Interviewer: The target is the energy transducer TonB from Burkholderiaceae: MPLPESRTIPSQGYAEKVARRVRANVVARFAIQGNPSAVIAVKCAPSGALLSVALQRPSGNPQWDRAVLAAVEKSAPMPRDVDGATPAHIVLTFQPKG

The starting antibody Fv is: VH: QVKLVQSGAEVKKPGASVKVSCKASGYTFTDYPIAWVRQAPGQGLEWIGEIDPEVGDTNYAQKFQGRATMTADTSTSTVYMELSSLRSEDTAVYYCARERIPGDGLDVWGQGTTVTVSS VL: DIQMTQSPSSLSASVGDRVTITCQASQDIKKNLNWYQQKPGKAPKLLIYYASRLQSGVPSRFSGSGSGTDYTFTISSLQPEDIATYYCQQSISSPLTFGGGTKVEIK

The predicted pose of the binder on its target:
Amino acid sequence: MPLPESRTIPSQGYAEKVARRVRANVVARFAIQGNPSAVIAVKCAPSGALLSVALQRPSGNPQWDRAVLAAVEKSAPMPRDVDGATPAHIVLTFQPKG
Amino acid sequence: QVKLVQSGAEVKKPGASVKVSCKASGYTFTDYPIAWVRQAPGQGLEWIGEIDPEVGDTNYAQKFQGRATMTADTSTSTVYMELSSLRSEDTAVYYCARERIPGDGLDVWGQGTTVTVSS
Amino acid sequence: DIQMTQSPSSLSASVGDRVTITCQASQDIKKNLNWYQQKPGKAPKLLIYYASRLQSGVPSRFSGSGSGTDYTFTISSLQPEDIATYYCQQSISSPLTFGGGTKVEIK
């Protein structure tokens, strides 16, 4: 039984485009100390529907992590890449100060 | 099982202060902000402010800046809201409420504390 | 501050009627709009968050929709226990302002 290979690496600029969409949906009303970095792993259907969203690396700040996870979920469906399908795997990094 | 329990009713004179407590149980206290909302008799809901109990950071509506003070005691899982320089128009029911995550609304509310300010 | 304009201020409808309440924000709130039900003498109860997501335990006759500045709350078939005042609230930025409320009565 062949496992589908994760399709090609997203095109240049795709992750930045998704990150901008997600960033626009972040709601953070309290100052977050430092610049904690959260890494989010996203699995998508070709349509852009979210199949899973997970903290690949927690930032050390639970409120930041929750805000970013919520923003990722609010950003669905994810945009199609240049081949007309959403990449099956997207890894995103978010910090409060960019 | 998630619960917010507030202190009892208060009667105060103008110029006094009131301190209302809100004890949380059934969840990790420091993971969720607590907001305070009041409702004057026959009136709508008015947001006073919020506190991040993990670090004690606060936001207040401009109307209450300088009069409202919110604090959190993590050892007792309790948030306090103190309102100073009370006036008759501060007569209201004061609610604490938990925000599930930023932007998702206030999902658990305390039972309310009636504060009456009369001369 | 983001102003929330809610209408109507009151309405009266029969059991089984479809009820619609609207809420307009003074600026784009990106679906960060919540709906609460409050019965006399009780704390408010969250029904809908993020414009359209139903809170756990809330009957499916309640729904919400909208985007940008314009949001709608619907009770598909009004029940006697739905007599209450309903409030919208934006939750994108402090202060987290509420609409003026809509009192729903049954006739």

Designer: All structures and binding outcomes here are predictions from modelled complexes, not measurements.

Interviewer: Numbering each chain sequentially, what does E99I/P102V do in the heavy chain (HC)?

Designer: Predicted affinity is higher, making this the baseline. In CDR-H3, I99 trades a salt bridge with target R29 for packing, while V102 contacts helical A70 and E73 instead of loop residue V27. HC D104 loses its salt bridge to K74, but HC D52 gains one to R66, E54 meets P62 and D57 hydrogen-bonds to Q63. Replacing the rigid proline may let the antibody reseat, though neither mutation is isolated.

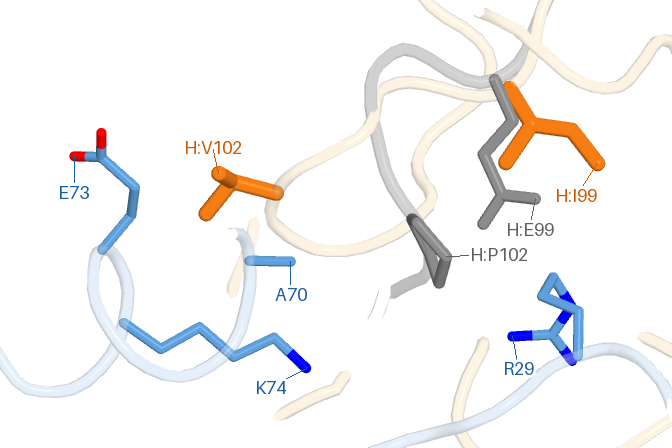
HC E99I/P102V near target R29, A70, E73 and K74, with old side chains gray, new ones orange and target residues blue. Each close-up shows one of several predicted models, with close polar atoms joined by dashes; the text goes by what most predictions agree on, which may be fewer bonds.

Interviewer: What about HC I51T/D52R/I101L with I92F in the light chain (LC)?

Designer: It is expected to be a far weaker binder, with no reliable pose. The isoleucines only graze the target, but D52 in CDR-H2 contacts F30, hydrogen-bonds to Q63 and pairs with R66. An arginine there could repel R66.

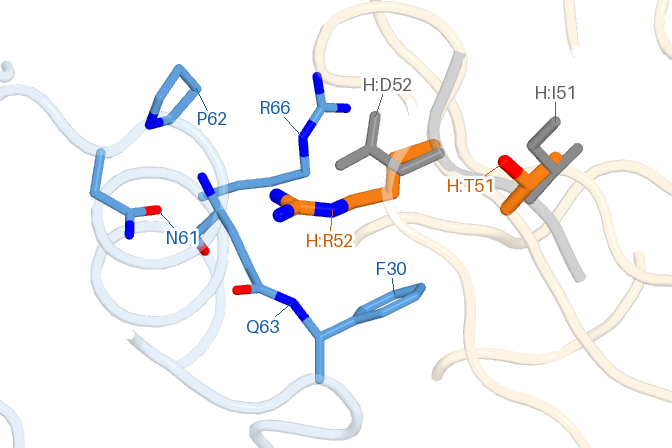
HC I51T/D52R beside target F30, N61, P62, Q63 and R66.

Interviewer: And HC E50Q/D52N/I99V with LC Y50N?

Designer: The modelled interface deteriorates sharply, leaving the pose uncertain. Amides cannot reproduce the salt bridges from HC E50 to target R29 and D52 to R66. The variant also shrinks HC I99, which lies against R29, and removes the CDR-L2 tyrosine that contacts N25 and K74, so several causes are plausible.

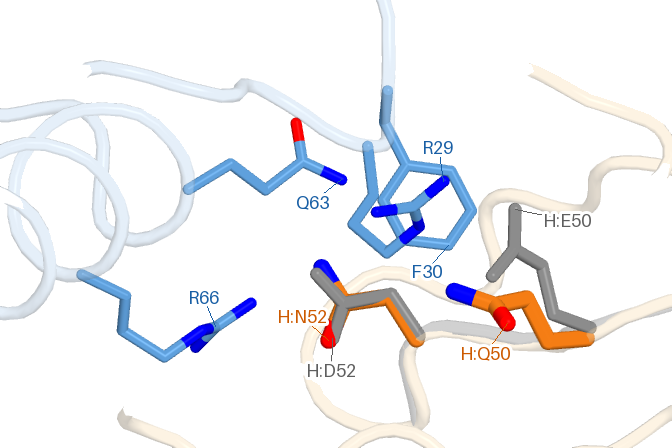
HC E50Q/D52N with target R29, F30, Q63 and R66.

Interviewer: How does HC I101F with LC Y50R fare?

Designer: Predicted affinity is much lower, and no dependable pose emerges. LC arginine would put positive charge beside target K74, where tyrosine offers a flat packing surface. HC phenylalanine also adds bulk near R66 and A70.

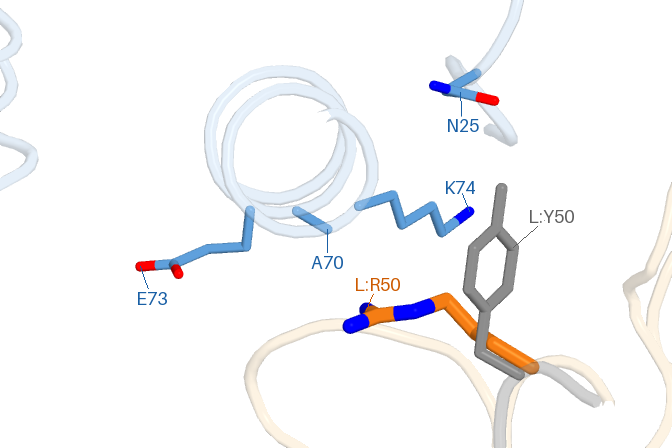
LC Y50R near target N25, A70, E73 and K74.

Interviewer: What happens with HC D31G/E50M?

Designer: The pair is predicted to be severely damaging, with no settled binding position. D31 in CDR-H1 only brushes target R66, so I suspect E50 in CDR-H2. Methionine might still lie against F30, but cannot balance the charge of R29.

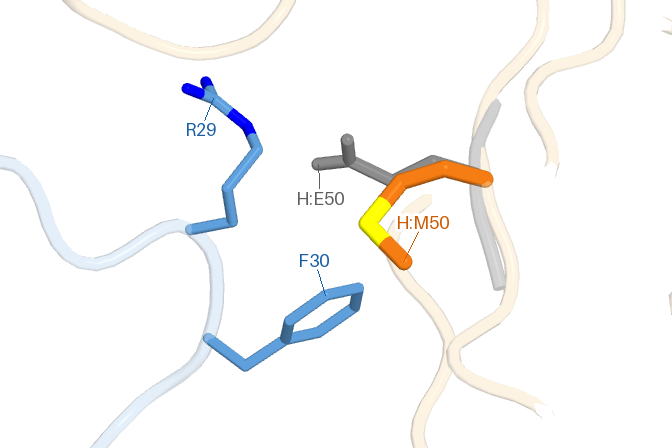
HC E50M beside target R29 and F30.

Interviewer: And HC D31S/D104I?

Designer: This is expected to reduce affinity greatly, and the complex cannot be placed reliably. In the baseline, CDR-H3 D104 forms a salt bridge with target R29, which isoleucine cannot make. Losing D31 also removes negative charge near R66.

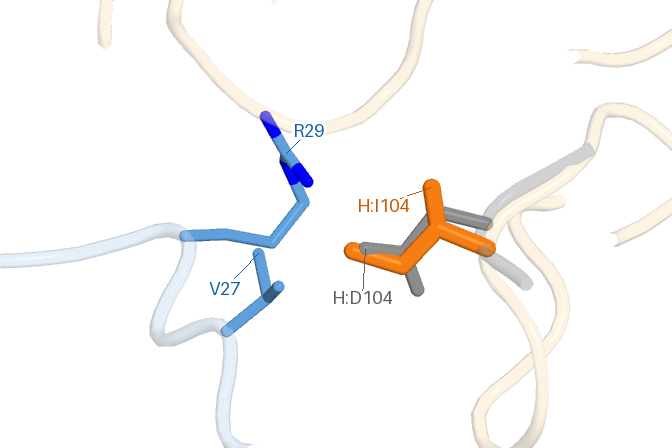
HC D104I with target V27 and R29.

Interviewer: What about HC D52S with LC R53V?

Designer: A far weaker binder is expected, again without a trustworthy pose. Serine lacks the charge to pair with target R66. Valine cannot replace the hydrogen bonds from R53, in CDR-L2, to the backbone of E73, K74 and A76.

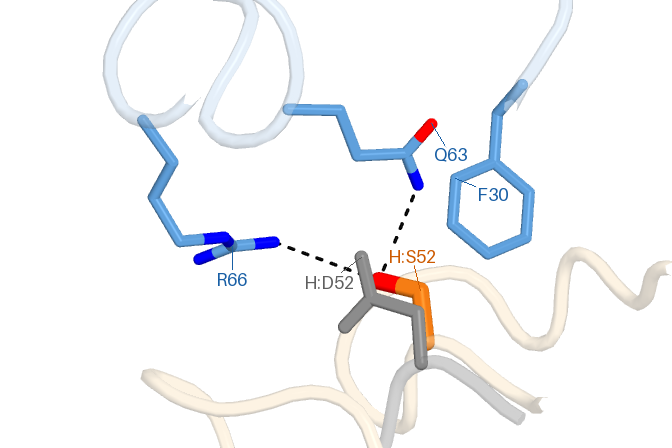
HC D52S near target F30, Q63 and R66.

Interviewer: What does HC Y32H/G56D/I101V with LC S94N do?

Designer: The modelled interface improves, and this becomes the baseline. N94 in CDR-L3 hydrogen-bonds to target R29, which serine hardly reaches, and the shorter HC V101 settles against R66. HC V55 gains contact with Q63, while LC Y50 loses its hydrogen bond to N25. HC positions 32 and 56 make no lasting target contact before or after. The longer polar side chain at LC 94 plausibly helps, but the credit cannot be divided.

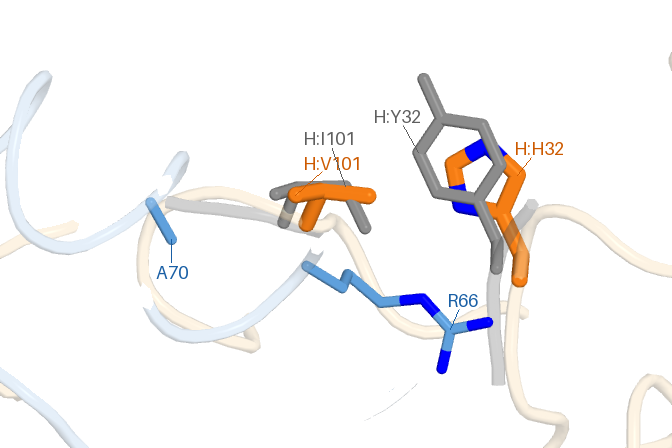
HC Y32H/I101V with target R66 and A70.

Interviewer: And HC G103R with LC Y50W?

Designer: Predicted affinity falls steeply, and the pose is unresolved. G103 in CDR-H3 lies just at the edge of target K74, so arginine adds bulk and like charge there. Tryptophan stays aromatic, but may not fit the tyrosine's place against that lysine.

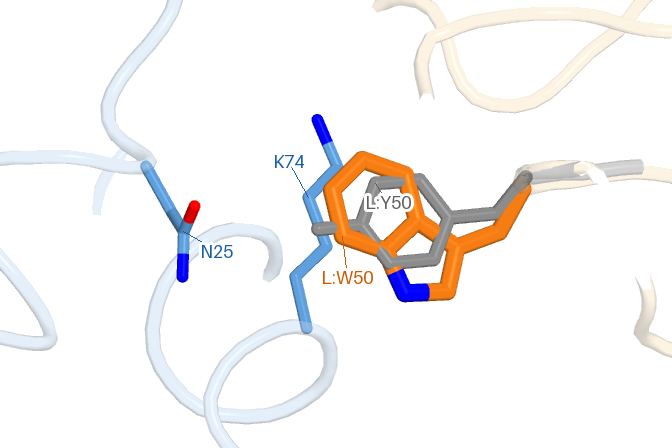
LC Y50W beside target N25 and K74.

Interviewer: How about HC V101Y with LC R53G?

Designer: The modelled interface deteriorates greatly. Y101 keeps contact with target R66 and, along with HC V102, reaches L69. However, glycine loses R53's hydrogen bond to the E73 backbone, HC P33 leaves F30, and LC N94 loses its bond to R29. Extra helix packing apparently does not compensate for those losses.

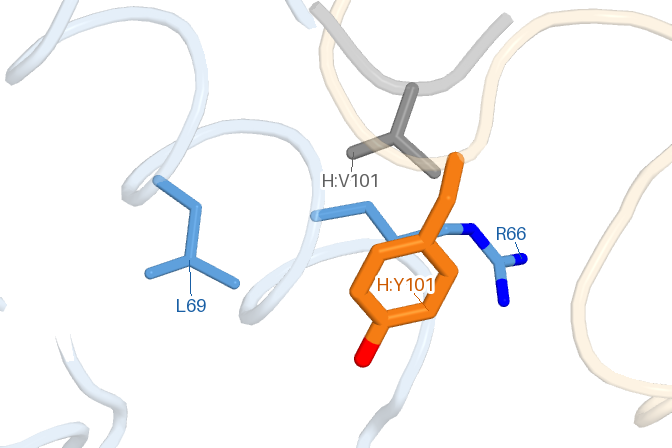
HC V101Y near target R66 and L69.

Interviewer: What comes of HC D31L/V55I with LC Y50Q/R53L?

Designer: It is expected to be a much weaker binder, despite new contacts. LC Q50 keeps target K74, adds A70 and hydrogen-bonds to E73, while the HC L31 backbone bonds to R66 and V102 reaches L69. But LC L53 loses the E73 backbone bond, and HC I55 only skims Q63, where valine sits snugly. HC N59 also leaves F30, and the LC N94 bond to R29 disappears, suggesting a looser hold on that loop.

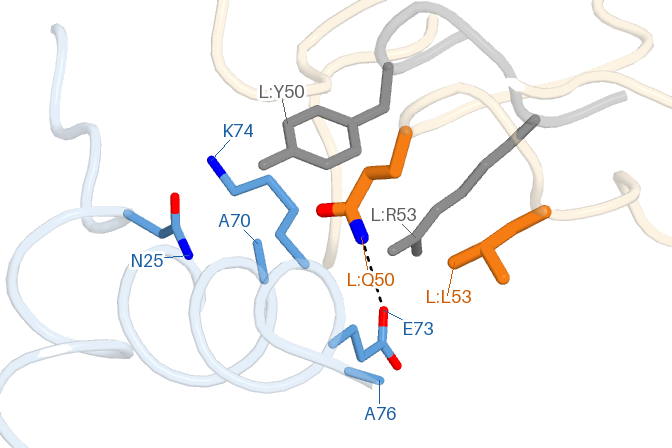
LC Y50Q/R53L with target N25, A70, E73, K74 and A76.

Interviewer: And HC D57Y with LC N32S?

Designer: This is predicted to be highly damaging, and gives no credible pose. D57 in CDR-H2 rests against target F30, where tyrosine may be too large. In CDR-L1, serine may be too short to keep N32's hydrogen bond to K74.

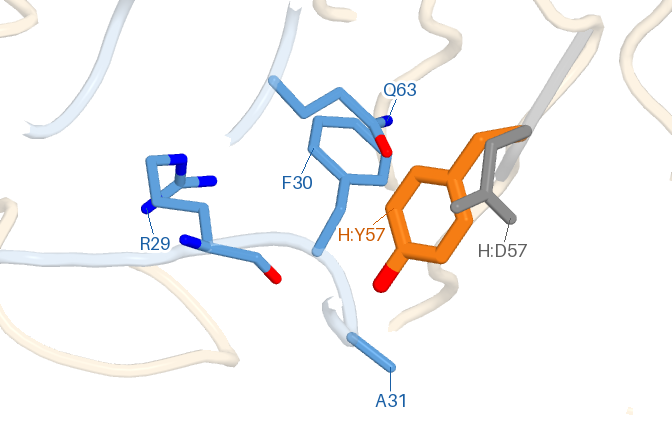
HC D57Y near target R29, F30, A31 and Q63.

Interviewer: What about HC D52N with LC Y50P?

Designer: Predicted affinity is far lower, with the binding position undetermined. Asparagine preserves aspartate's shape but not its attraction to target R66. Proline removes the ring lying against K74 and may distort CDR-L2.

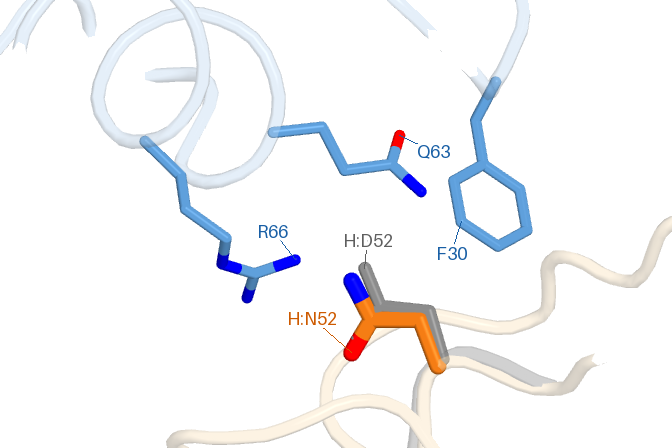
HC D52N beside target F30, Q63 and R66.

Interviewer: How does LC Y50R/S91N fare?

Designer: It is expected to reduce affinity substantially. R50 still contacts target K74 and adds a hydrogen bond to N25, while position 91 in CDR-L3 stays marginal to V27 and R29. LC N94 gains a bond to the R29 backbone, but HC V102 loses packing against A70, and HC D104 against R29. Repulsion from K74 is possible, though the contacts do not explain so large a drop.

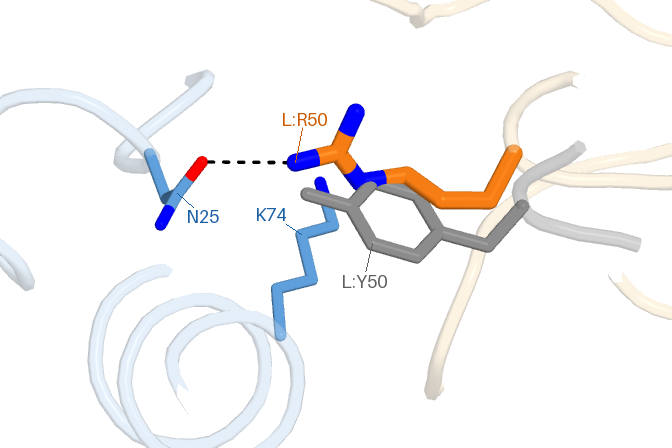
LC Y50R with target N25 and K74.

Interviewer: What does HC I99E/R100N do?

Designer: It is predicted to be advantageous and becomes the baseline. I99 has by now lost steady target contact, and glutamate restores the original salt bridge with R29. Neither residue at 100 holds a contact, though removing arginine may suit this basic surface. LC I92 gains V27, and LC N94 adds packing and a hydrogen bond to R29's backbone. HC V101, V102 and D104 lose packing against R66, A70 and R29, respectively. The result suggests that the earlier gain with E99I/P102V did not require isoleucine.

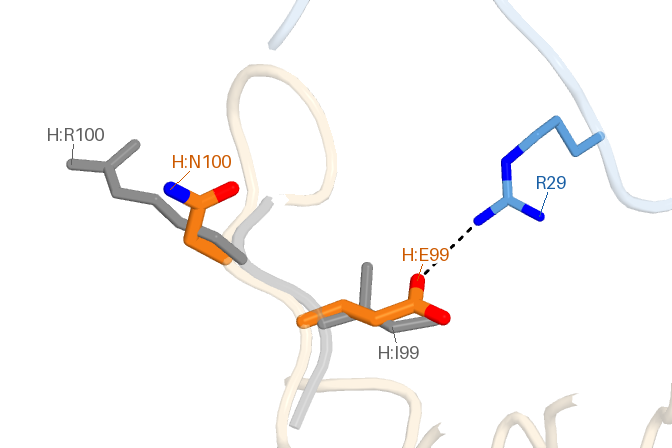
HC I99E/R100N near target R29.

Interviewer: And HC D52S/T58V?

Designer: Predicted affinity is lower, so the baseline stands. S52 keeps the contact with target F30 and the hydrogen bond to Q63, but loses the R66 salt bridge. HC E54 pairs with R66 instead and the D31 backbone bonds to it, perhaps cushioning the loss, while D57 loses its bond to Q63. Position 58 only grazes F30 either way, which points to D52 as the likelier cause.

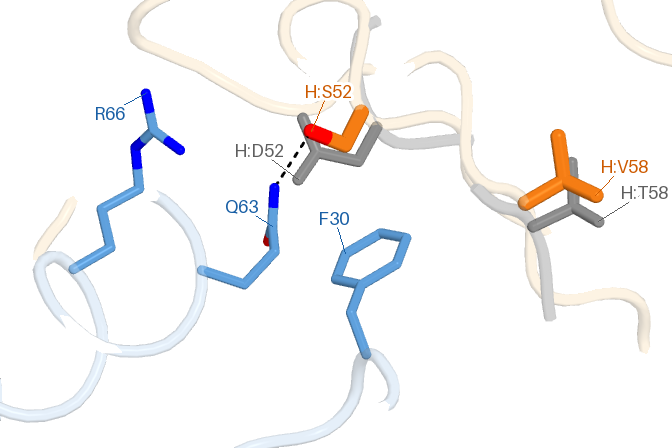
HC D52S/T58V with target F30, Q63 and R66.

Interviewer: Which design is best overall, and what does this target want?

Designer: The best carries HC Y32H/G56D/R100N/I101V/P102V and LC S94N, with HC 99 back at glutamate. It has a confidently modelled interface and is expected to be a far stronger binder than the start: VH: QVKLVQSGAEVKKPGASVKVSCKASGYTFTDHPIAWVRQAPGQGLEWIGEIDPEVDDTNYAQKFQGRATMTADTSTSTVYMELSSLRSEDTAVYYCARENVVGDGLDVWGQGTTVTVSS VL: DIQMTQSPSSLSASVGDRVTITCQASQDIKKNLNWYQQKPGKAPKLLIYYASRLQSGVPSRFSGSGSGTDYTFTISSLQPEDIATYYCQQSISNPLTFGGGTKVEIK

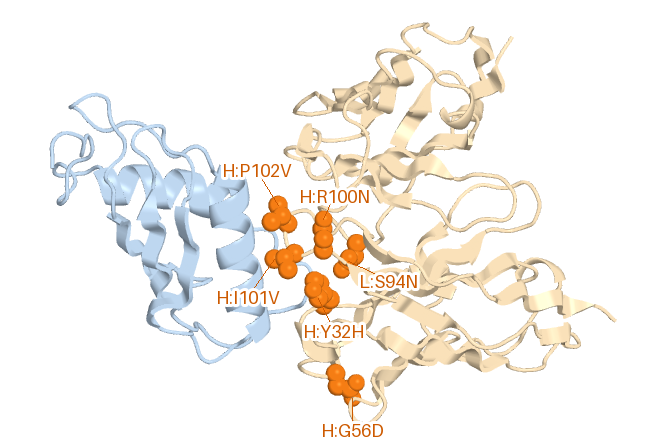
The final complex, with the target pale blue, the binder pale orange and side chains that differ from the start as orange spheres.

The predictions favor surrounding target R29 with acids at HC 50, 99 and 104, a hydrogen-bonding asparagine at LC 94 and leucine at LC 96. Nearby, LC I92 covers V27, and HC E50, D52, D57 and N59 cradle F30. Aspartate at HC 52 also links Q63 and R66, with HC E54 and V55 resting against P62. Around E73 and K74, the favored partners are a compact HC V102, the ring of LC Y50, and hydrogen bonds from LC N32 and R53.

They disfavor variants that remove the acids at HC 50, 52 or 104, replace LC Y50 or R53, put large aromatics at HC 57 or 101, or add positive side chains directly against R66 or K74. Because the mutations all come in combinations, each individual preference remains an inference.